# Designing a minibinder against a Planctomycetota acylphosphatase

Target acylphosphatase: MIVSKRVVYSGRVQGVGFRYATQELADGFAVAGYVRNLPNGQVEVVAQGAPEEVEAFLAAIARRMTGYIGETSVHDVPAEDFKGFRIRH

Starting binder: MEEFEKEILKLLNEIDDALEILAEEHPDKGKEIDKMFDLMRKIYDSGKVDDLLKFIEYVKEQANKGGFNKDSMKKLLKIAYKLLKLIKKYEQ

Folding the sequences together gives this model.
Amino acid sequence: MIVSKRVVYSGRVQGVGFRYATQELADGFAVAGYVRNLPNGQVEVVAQGAPEEVEAFLAAIARRMTGYIGETSVHDVPAEDFKGFRIRH
Amino acid sequence: MEEFEKEILKLLNEIDDALEILAEEHPDKGKEIDKMFDLMRKIYDSGKVDDLLKFIEYVKEQANKGGFNKDSMKKLLKIAYKLLKLIKKYEQ
Repeated sequence: MIVSKRVVYSGRVQGVGFRYATQELADGFAVAGYVRNLPNGQVEVVAQGAPEEVEAFLAAIARRMTGYIGETSVHDVPAEDFKGFRIRH
Repeated sequence: MEEFEKEILKLLNEIDDALEILAEEHPDKGKEIDKMFDLMRKIYDSGKVDDLLKFIEYVKEQANKGGFNKDSMKKLLKIAYKLLKLIKKYEQ
């Protein structure tokens, strides 16, 4: 079973190495998807994989970026054909 | 002034982008890249010239040691000096 989640982070999330940290963390989990900056100053993560892997990955992001994240929005989205986890522009 | 804050954030985003490129160019330099990001975050958190100067000095030190793409390091320093000029105005 795989899940795909779209997560939007608000706060002091751009200009702080969020995308780099997320991509580095992704290497430690069996997840696919992407991270990107949104024009409105938010950061979007789409993470796809086994539910336990996706949950652990998102928890790791929250821990790494403690103090920068103000709000987090999580929604289930349809699975896509991702090739690994990449920073998207 | 709101224009100052917007320009500061723009330059911090440019540093962020430049460090991402540097990290992709040098997958074997993770320790140094991590420290550059840590120093960048300190600039963001404090807004102080002293923290930006620490970032600039570390990047210059790494550039002098070699092993990083010269053009990428030069671009990073150019953005950092532009930010230095802006922060000095803000601290007035």

All structures and binding outcomes here are computed predictions, presumably reasonable but not measured.

## 1. D16I and F37Y

Problem: Is it true that swapping D16I and F37Y into the starting binder, our first reference, leaves binding unaffected?

Solution: No, predicted binding drops sharply, and the variant cannot be placed reliably. Isoleucine cannot reproduce binder Asp16's hydrogen bonds to the backbone of target Gly15 and Gly17, or its salt bridge with target Arg19. The hydroxyl added at binder position 37 may also hurt.

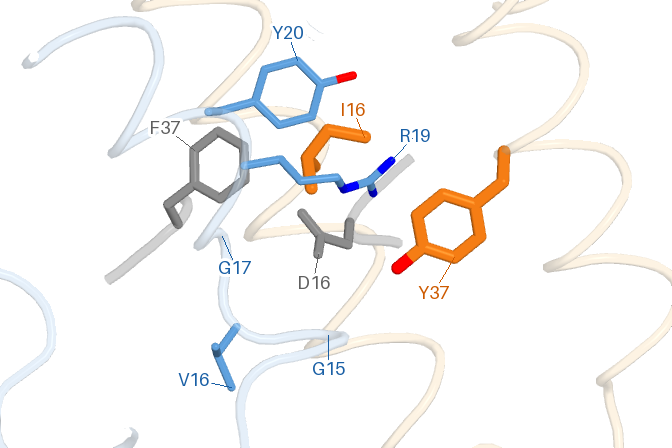
D16I and F37Y near target Gly15, Gly17, Arg19 and Tyr20, with old side chains gray, new ones orange and target residues blue. Only one of the repeated predictions is pictured each time, with dashes for its possible hydrogen bonds; the text goes by what most predictions agree on, which may be fewer bonds.

## 2. D34N and Y44F

Problem: Give me a call on D34N with Y44F: keep, cut, or indifferent?

Solution: Keep; predicted binding improves, and this becomes the reference. In the binder's second helix, Asn34 rests against target Tyr20 and hydrogen-bonds to target Glu24, whereas aspartate bonded to that tyrosine. Binder Phe44 still meets target Arg12 and Val16 and adds Gly15 and Tyr68. Removing a negative charge near the glutamate may help, as may closer ring packing.

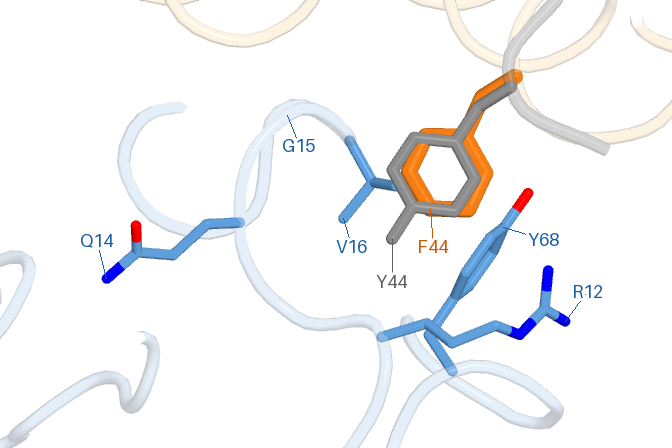
Y44F beside target Arg12, Gly15, Val16 and Tyr68.

## 3. L12F and L52A

Problem: Say we engineer L12F and L52A into the binder. Gain, loss, or no real change?

Solution: A predicted gain, so both swaps join the reference. In the first helix, binder Leu12 only grazes target Gly15, while phenylalanine lies against it. Glycine leaves its backbone exposed, which plausibly suits a flat ring. Binder position 52, in the third helix, makes no lasting target contact either way, though an indirect contribution is possible.

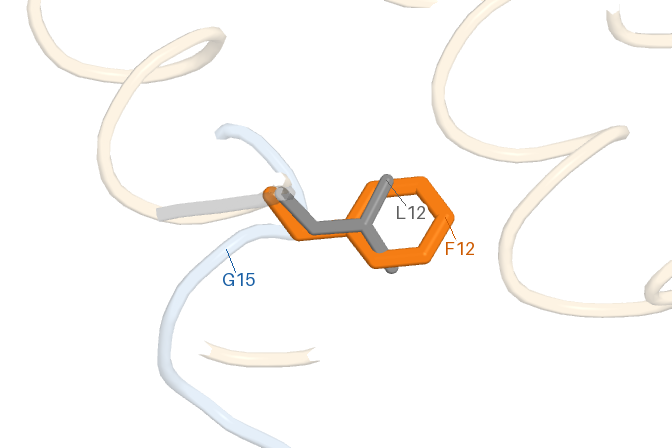
L12F beside target Gly15.

## 4. L9Q and M40Q

Problem: Do L9Q and M40Q leave binding unaffected?

Solution: No, modelled binding rises, and the reference takes both. Binder Leu9 only brushes target Gln14, but glutamine hydrogen-bonds to its backbone. Binder Gln40 trades methionine's packing against target Val16 for a bond to the backbone of target Gly15. Satisfying these backbone groups apparently outweighs the loss of binder Asp16's salt bridge with target Arg19.

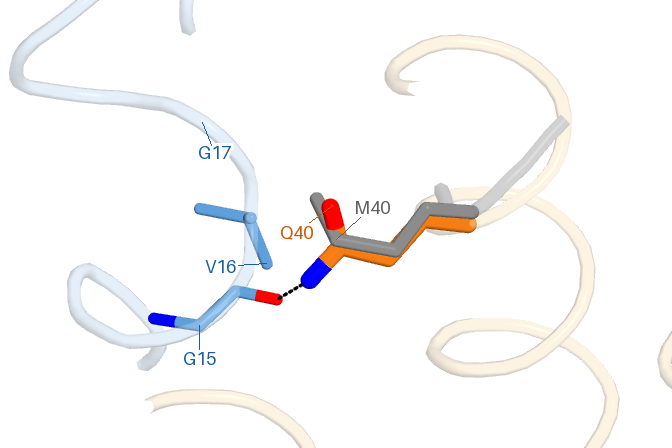
M40Q beside target Gly15, Val16 and Gly17.

## 5. F37R and F44Y

Problem: What is the call on F37R with F44Y: keep, cut, or indifferent?

Solution: Cut; predicted binding is far worse than the reference's. Binder Arg37 still meets target Tyr20 but no longer covers Gly17, and binder Ile33 loses its contact with that tyrosine. Restoring binder Tyr44 gives up packing against target Tyr68. Both swaps thin the packing, so either may contribute.

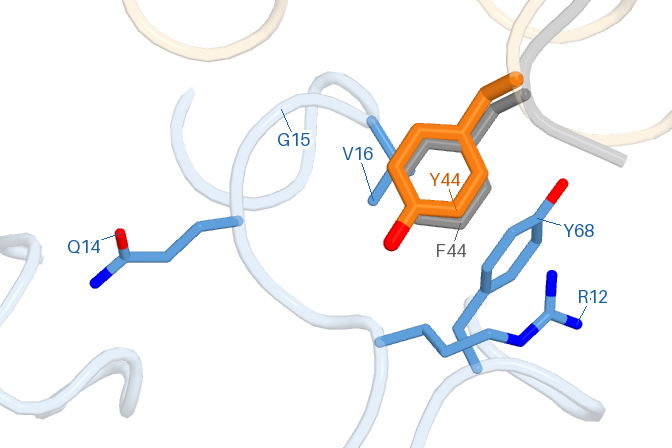
F44Y beside target Arg12, Val16 and Tyr68.

## 6. E20Y and F37T

Problem: Suppose we introduce E20Y and F37T. Gain, loss, or no real change?

Solution: A large predicted loss. Tyrosine at binder position 20 retains contact with target Ile87 but forfeits glutamate's salt bridge with target Arg19. Binder Thr37 seems too short to replace the ring, leaving target Gly17 and scarcely reaching target Tyr20.

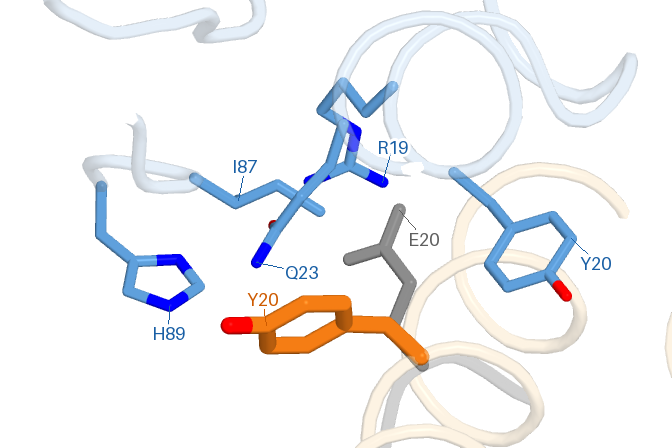
E20Y near target Arg19, Tyr20 and Ile87.

## 7. F12W and N13D

Problem: Is it true that F12W with N13D makes no difference?

Solution: No, binding is expected to drop. Binder Trp12 covers target Gly15 as phenylalanine does, but binder Asp13 loses asparagine's hydrogen bonds to target Gln14 and the Gly15 backbone. Aspartate lacks the amide's hydrogen-bond donor, a likely cause, although the bulkier ring cannot be cleared.

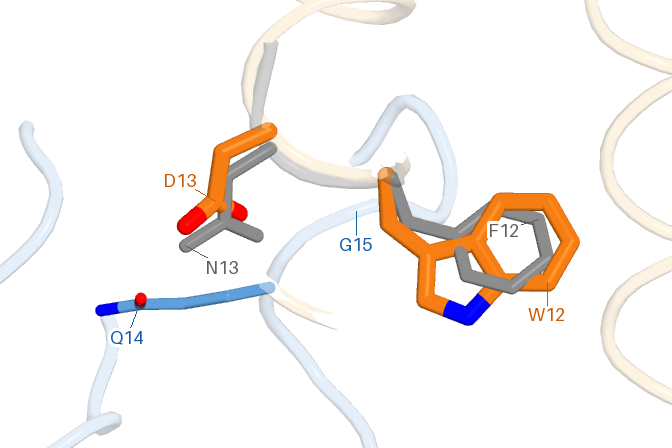
F12W and N13D beside target Gln14 and Gly15.

## 8. E20A and F37E

Problem: Keep, cut, or indifferent on E20A with F37E?

Solution: Cut; computed binding worsens greatly. Binder Ala20 loses the salt bridge with target Arg19 and most contact with target Ile87. Binder Glu37 touches target Tyr20 but leaves Gly17, putting a charge where a nonpolar ring seems preferred. Binder Arg41 also ends up near target Arg64, a possible repulsion.

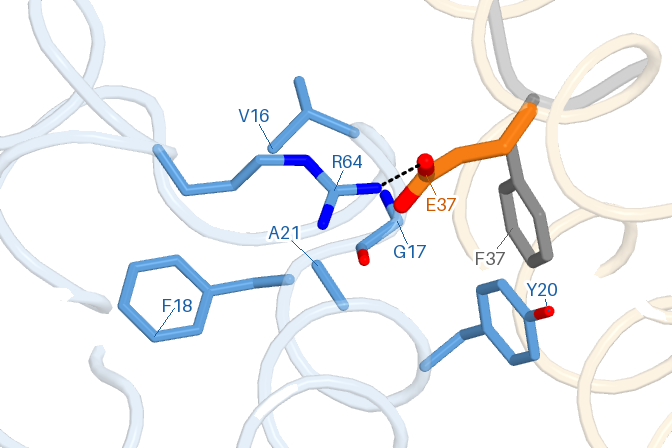
F37E near target Gly17, Tyr20 and Arg64.

## 9. D16E and F37A

Problem: Say we build in D16E and F37A. Does binding gain, lose, or hold?

Solution: It is predicted to lose heavily. Binder Glu16 drops the backbone bond to target Val16 but adds bonds to the backbone of Phe18 and Arg19, plus a salt bridge with the latter. Binder Ala37 has no stable target contact, and binder Arg41 nears target Arg64. The extra polar contacts apparently cannot repay the missing ring, though D16E is untested alone.

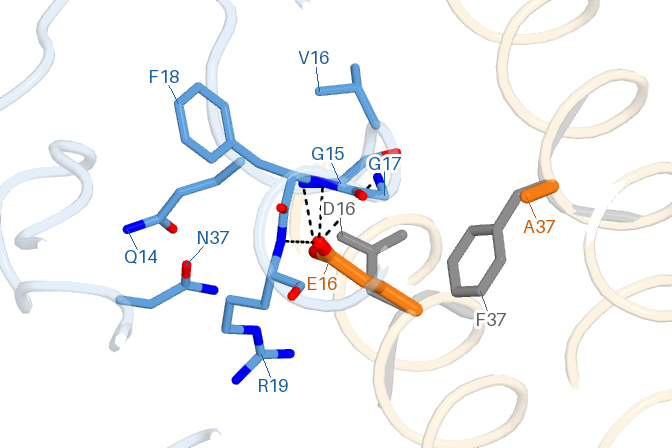
D16E and F37A with the target stretch from Gln14 to Arg19.

## 10. E20F and N34I

Problem: Would binding be unaffected by E20F and N34I?

Solution: No, predicted binding falls. Binder Phe20 rests against target Ile87 but cannot form the salt bridge with target Arg19. Binder Ile34 loses the hydrogen bond to target Glu24. Both swaps deprive a charged target residue of a polar partner, which may explain the decline.

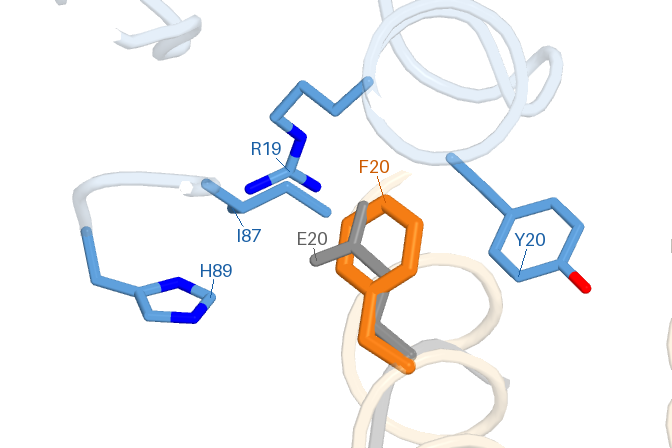
E20F near target Arg19, Ile87 and His89.

## 11. N34S and K60E

Problem: Give me a call on N34S with K60E: keep, cut, or indifferent?

Solution: Indifferent; modelled binding is flat, and the reference stays. The shorter binder Ser34 only skims target Tyr20 and Glu24, and binder position 60, in the third helix, has no regular target contact. The lost hydrogen bond to target Glu24 therefore looks dispensable.

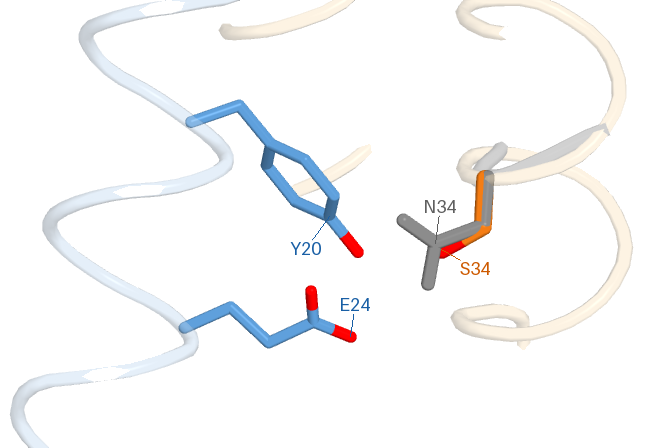
N34S beside target Tyr20 and Glu24.

## 12. F4Y and N34H

Problem: Suppose the binder carries F4Y and N34H. Gain, loss, or no real change?

Solution: No real change is predicted, so neither is adopted. Binder His34 preserves the hydrogen bond to target Glu24 and adds packing against it and target Tyr20. Binder position 4 stays out of the interface. Extra contact at position 34 seems to earn little.

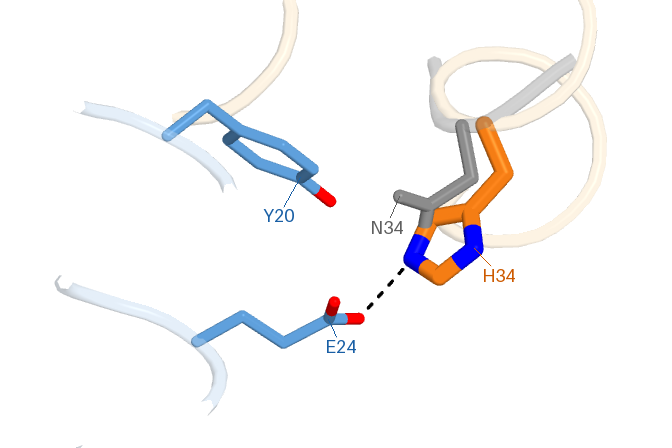
N34H beside target Tyr20 and Glu24.

## 13. F12S and D45I

Problem: Is it true that F12S and D45I leave binding as it is?

Solution: No, computed binding weakens. Binder Ile45 still leans on target Tyr68 but loses aspartate's hydrogen bond to it and the salt bridge with target Arg12. Binder Ser12 meets target Gly15 with a much smaller side chain, and binder Arg41 approaches target Arg64. The lost polar pairing is a plausible cause, though not an isolated one.

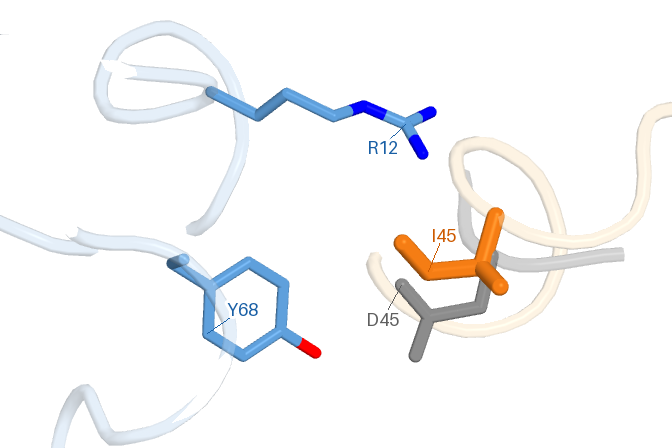
D45I beside target Arg12 and Tyr68.

## 14. F37L and R41M

Problem: How would you call F37L with R41M: keep, cut, or indifferent?

Solution: Cut; predicted binding worsens. Binder Leu37 covers target Gly17 but misses Tyr20. Binder Met41 maintains packing against target Val16 and Tyr68 but cannot donate arginine's hydrogen bond to the Val16 backbone. New contacts, including a salt bridge from binder Asp38 to target Arg64, apparently fail to compensate.

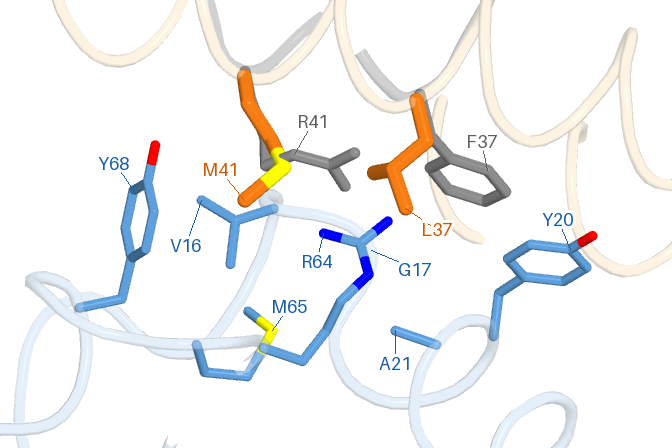
F37L and R41M near target Val16, Gly17, Tyr20 and Tyr68.

## 15. I33V and I87L

Problem: Say we engineer I33V and I87L into the binder. Gain, loss, or neither?

Solution: Neither, by prediction, and the reference stands. Binder Val33, a carbon smaller than isoleucine, hardly reaches target Tyr20, suggesting that this contact is minor. The binder's own position 87, in the fourth helix, makes no persistent target contact with either side chain.

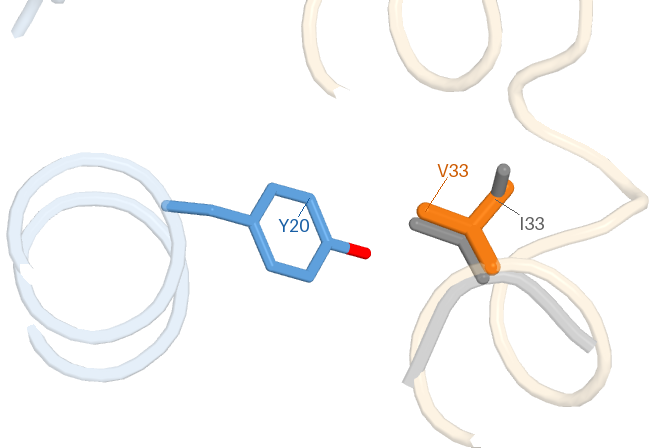
I33V beside target Tyr20.

## 16. D17N and N34Q

Problem: Is binding unaffected by D17N with N34Q?

Solution: Yes, predicted binding is essentially unchanged, and neither swap is carried forward. Binder Asn17 replaces a salt bridge to target Arg19 with a hydrogen bond, perhaps enough while binder Glu20 supplies a negative charge. Binder Gln34 lets go of target Glu24, again at no evident cost.

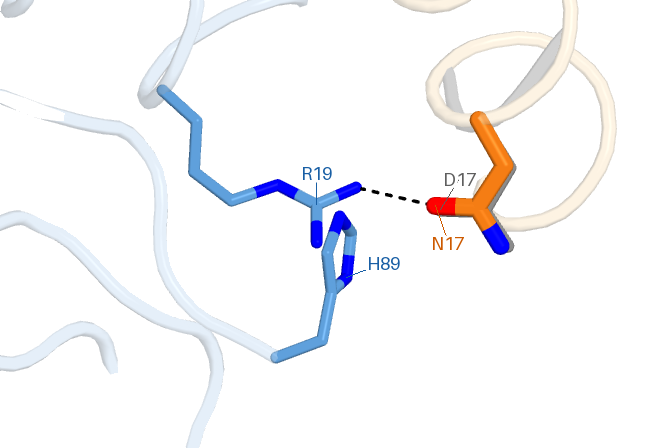
D17N beside target Arg19 and His89.

## 17. F12K and E20R

Problem: Keep, cut, or indifferent on F12K with E20R?

Solution: Cut; expected binding is much worse, and no dependable bound arrangement emerges. Judging from the reference, binder Arg20 would face target Arg19, turning attraction into repulsion. Binder Lys12 would also replace the ring over target Gly15 with another positive charge.

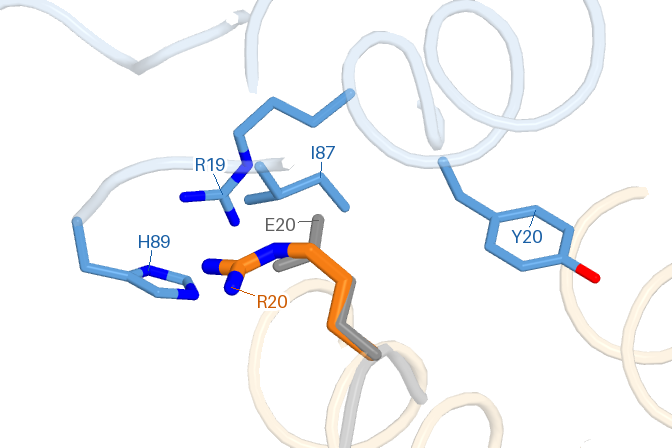
E20R laid onto the reference's pose, near target Arg19 and Ile87.

## 18. E20K and Q40R

Problem: Suppose we make E20K and Q40R. Gain, loss, or no real change?

Solution: A large predicted loss, with the binder's placement too uncertain to read contacts. Binder Lys20 probably repels target Arg19. Binder Arg40 may also be too long to preserve glutamine's bond to the backbone of target Gly15.

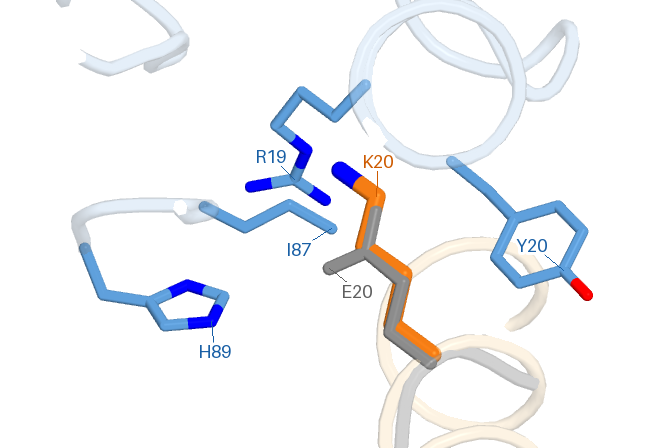
E20K laid onto the reference's pose, near target Arg19 and Ile87.

## 19. D16Q and A23R

Problem: Is it true that D16Q and A23R leave binding unaffected?

Solution: No, modelled binding falls steeply. Binder Asp16 hydrogen-bonds to the backbone of target Gly15, Val16 and Gly17, whereas glutamine keeps only the Gly17 bond. A carboxylate probably suits this run of backbone amides better. Binder Arg23 meets target Tyr20 as alanine does, but its bulk may explain why binder Ile33 loses that contact.

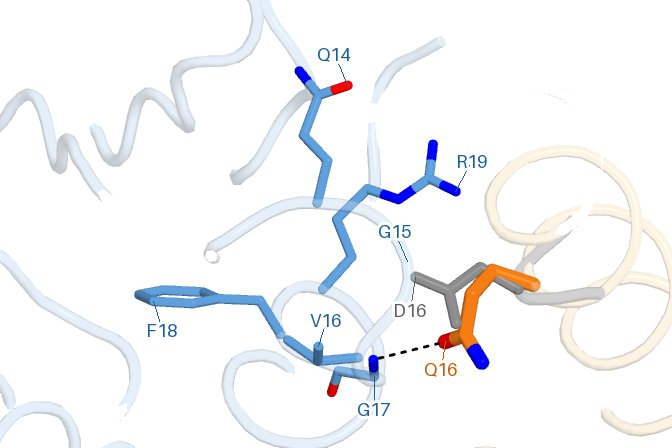
D16Q with the target stretch from Gln14 to Arg19.

## The resulting design

The best predicted design is the reference from trial 4, carrying L9Q, L12F, D34N, M40Q, Y44F and L52A. It is expected to bind far better than the start, and its interface is modelled with confidence.

Final binder: MEEFEKEIQKLFNEIDDALEILAEEHPDKGKEINKMFDLQRKIFDSGKVDDALKFIEYVKEQANKGGFNKDSMKKLLKIAYKLLKLIKKYEQ

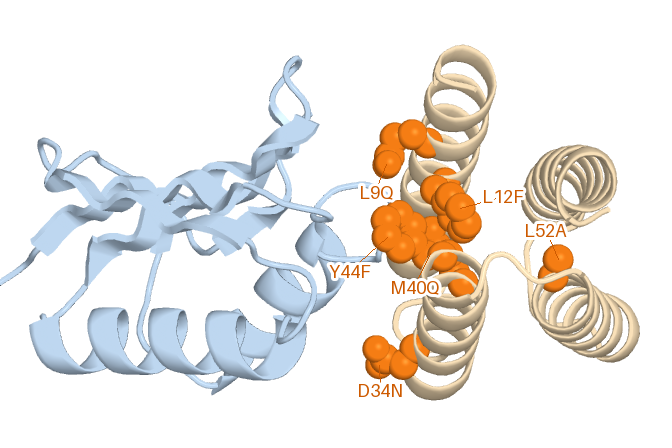
The whole final complex, with the target pale blue, the binder pale orange and side chains that differ from the start as orange spheres.

## What does this target want from a binder?

The predictions favor polar side chains that grip the backbone of the target loop from Gln14 to Gly17: binder Asp16, supported by Gln9, Asn13, Gln40 and Arg41. Around them they favor nonpolar rings, with binder Phe12 on target Gly15, binder Phe37 across target Gly17 and Tyr20, and binder Phe44 against target Arg12, Val16 and Tyr68. Acidic binder Glu20 and Asp45 pair with target Arg19 and Arg12, respectively. Binder positions 17 and 33 tolerate conservative swaps, and position 34 accepts several neutral polar residues.

The predictions disfavor replacing binder Phe37, neutralizing Asp16, Glu20 or Asp45, making position 13 acidic, and especially placing a positive charge at position 20. Because every trial pairs swaps, these preferences remain inferences, best supported at binder positions 20 and 37, where varied replacements all accompany weaker predicted binding.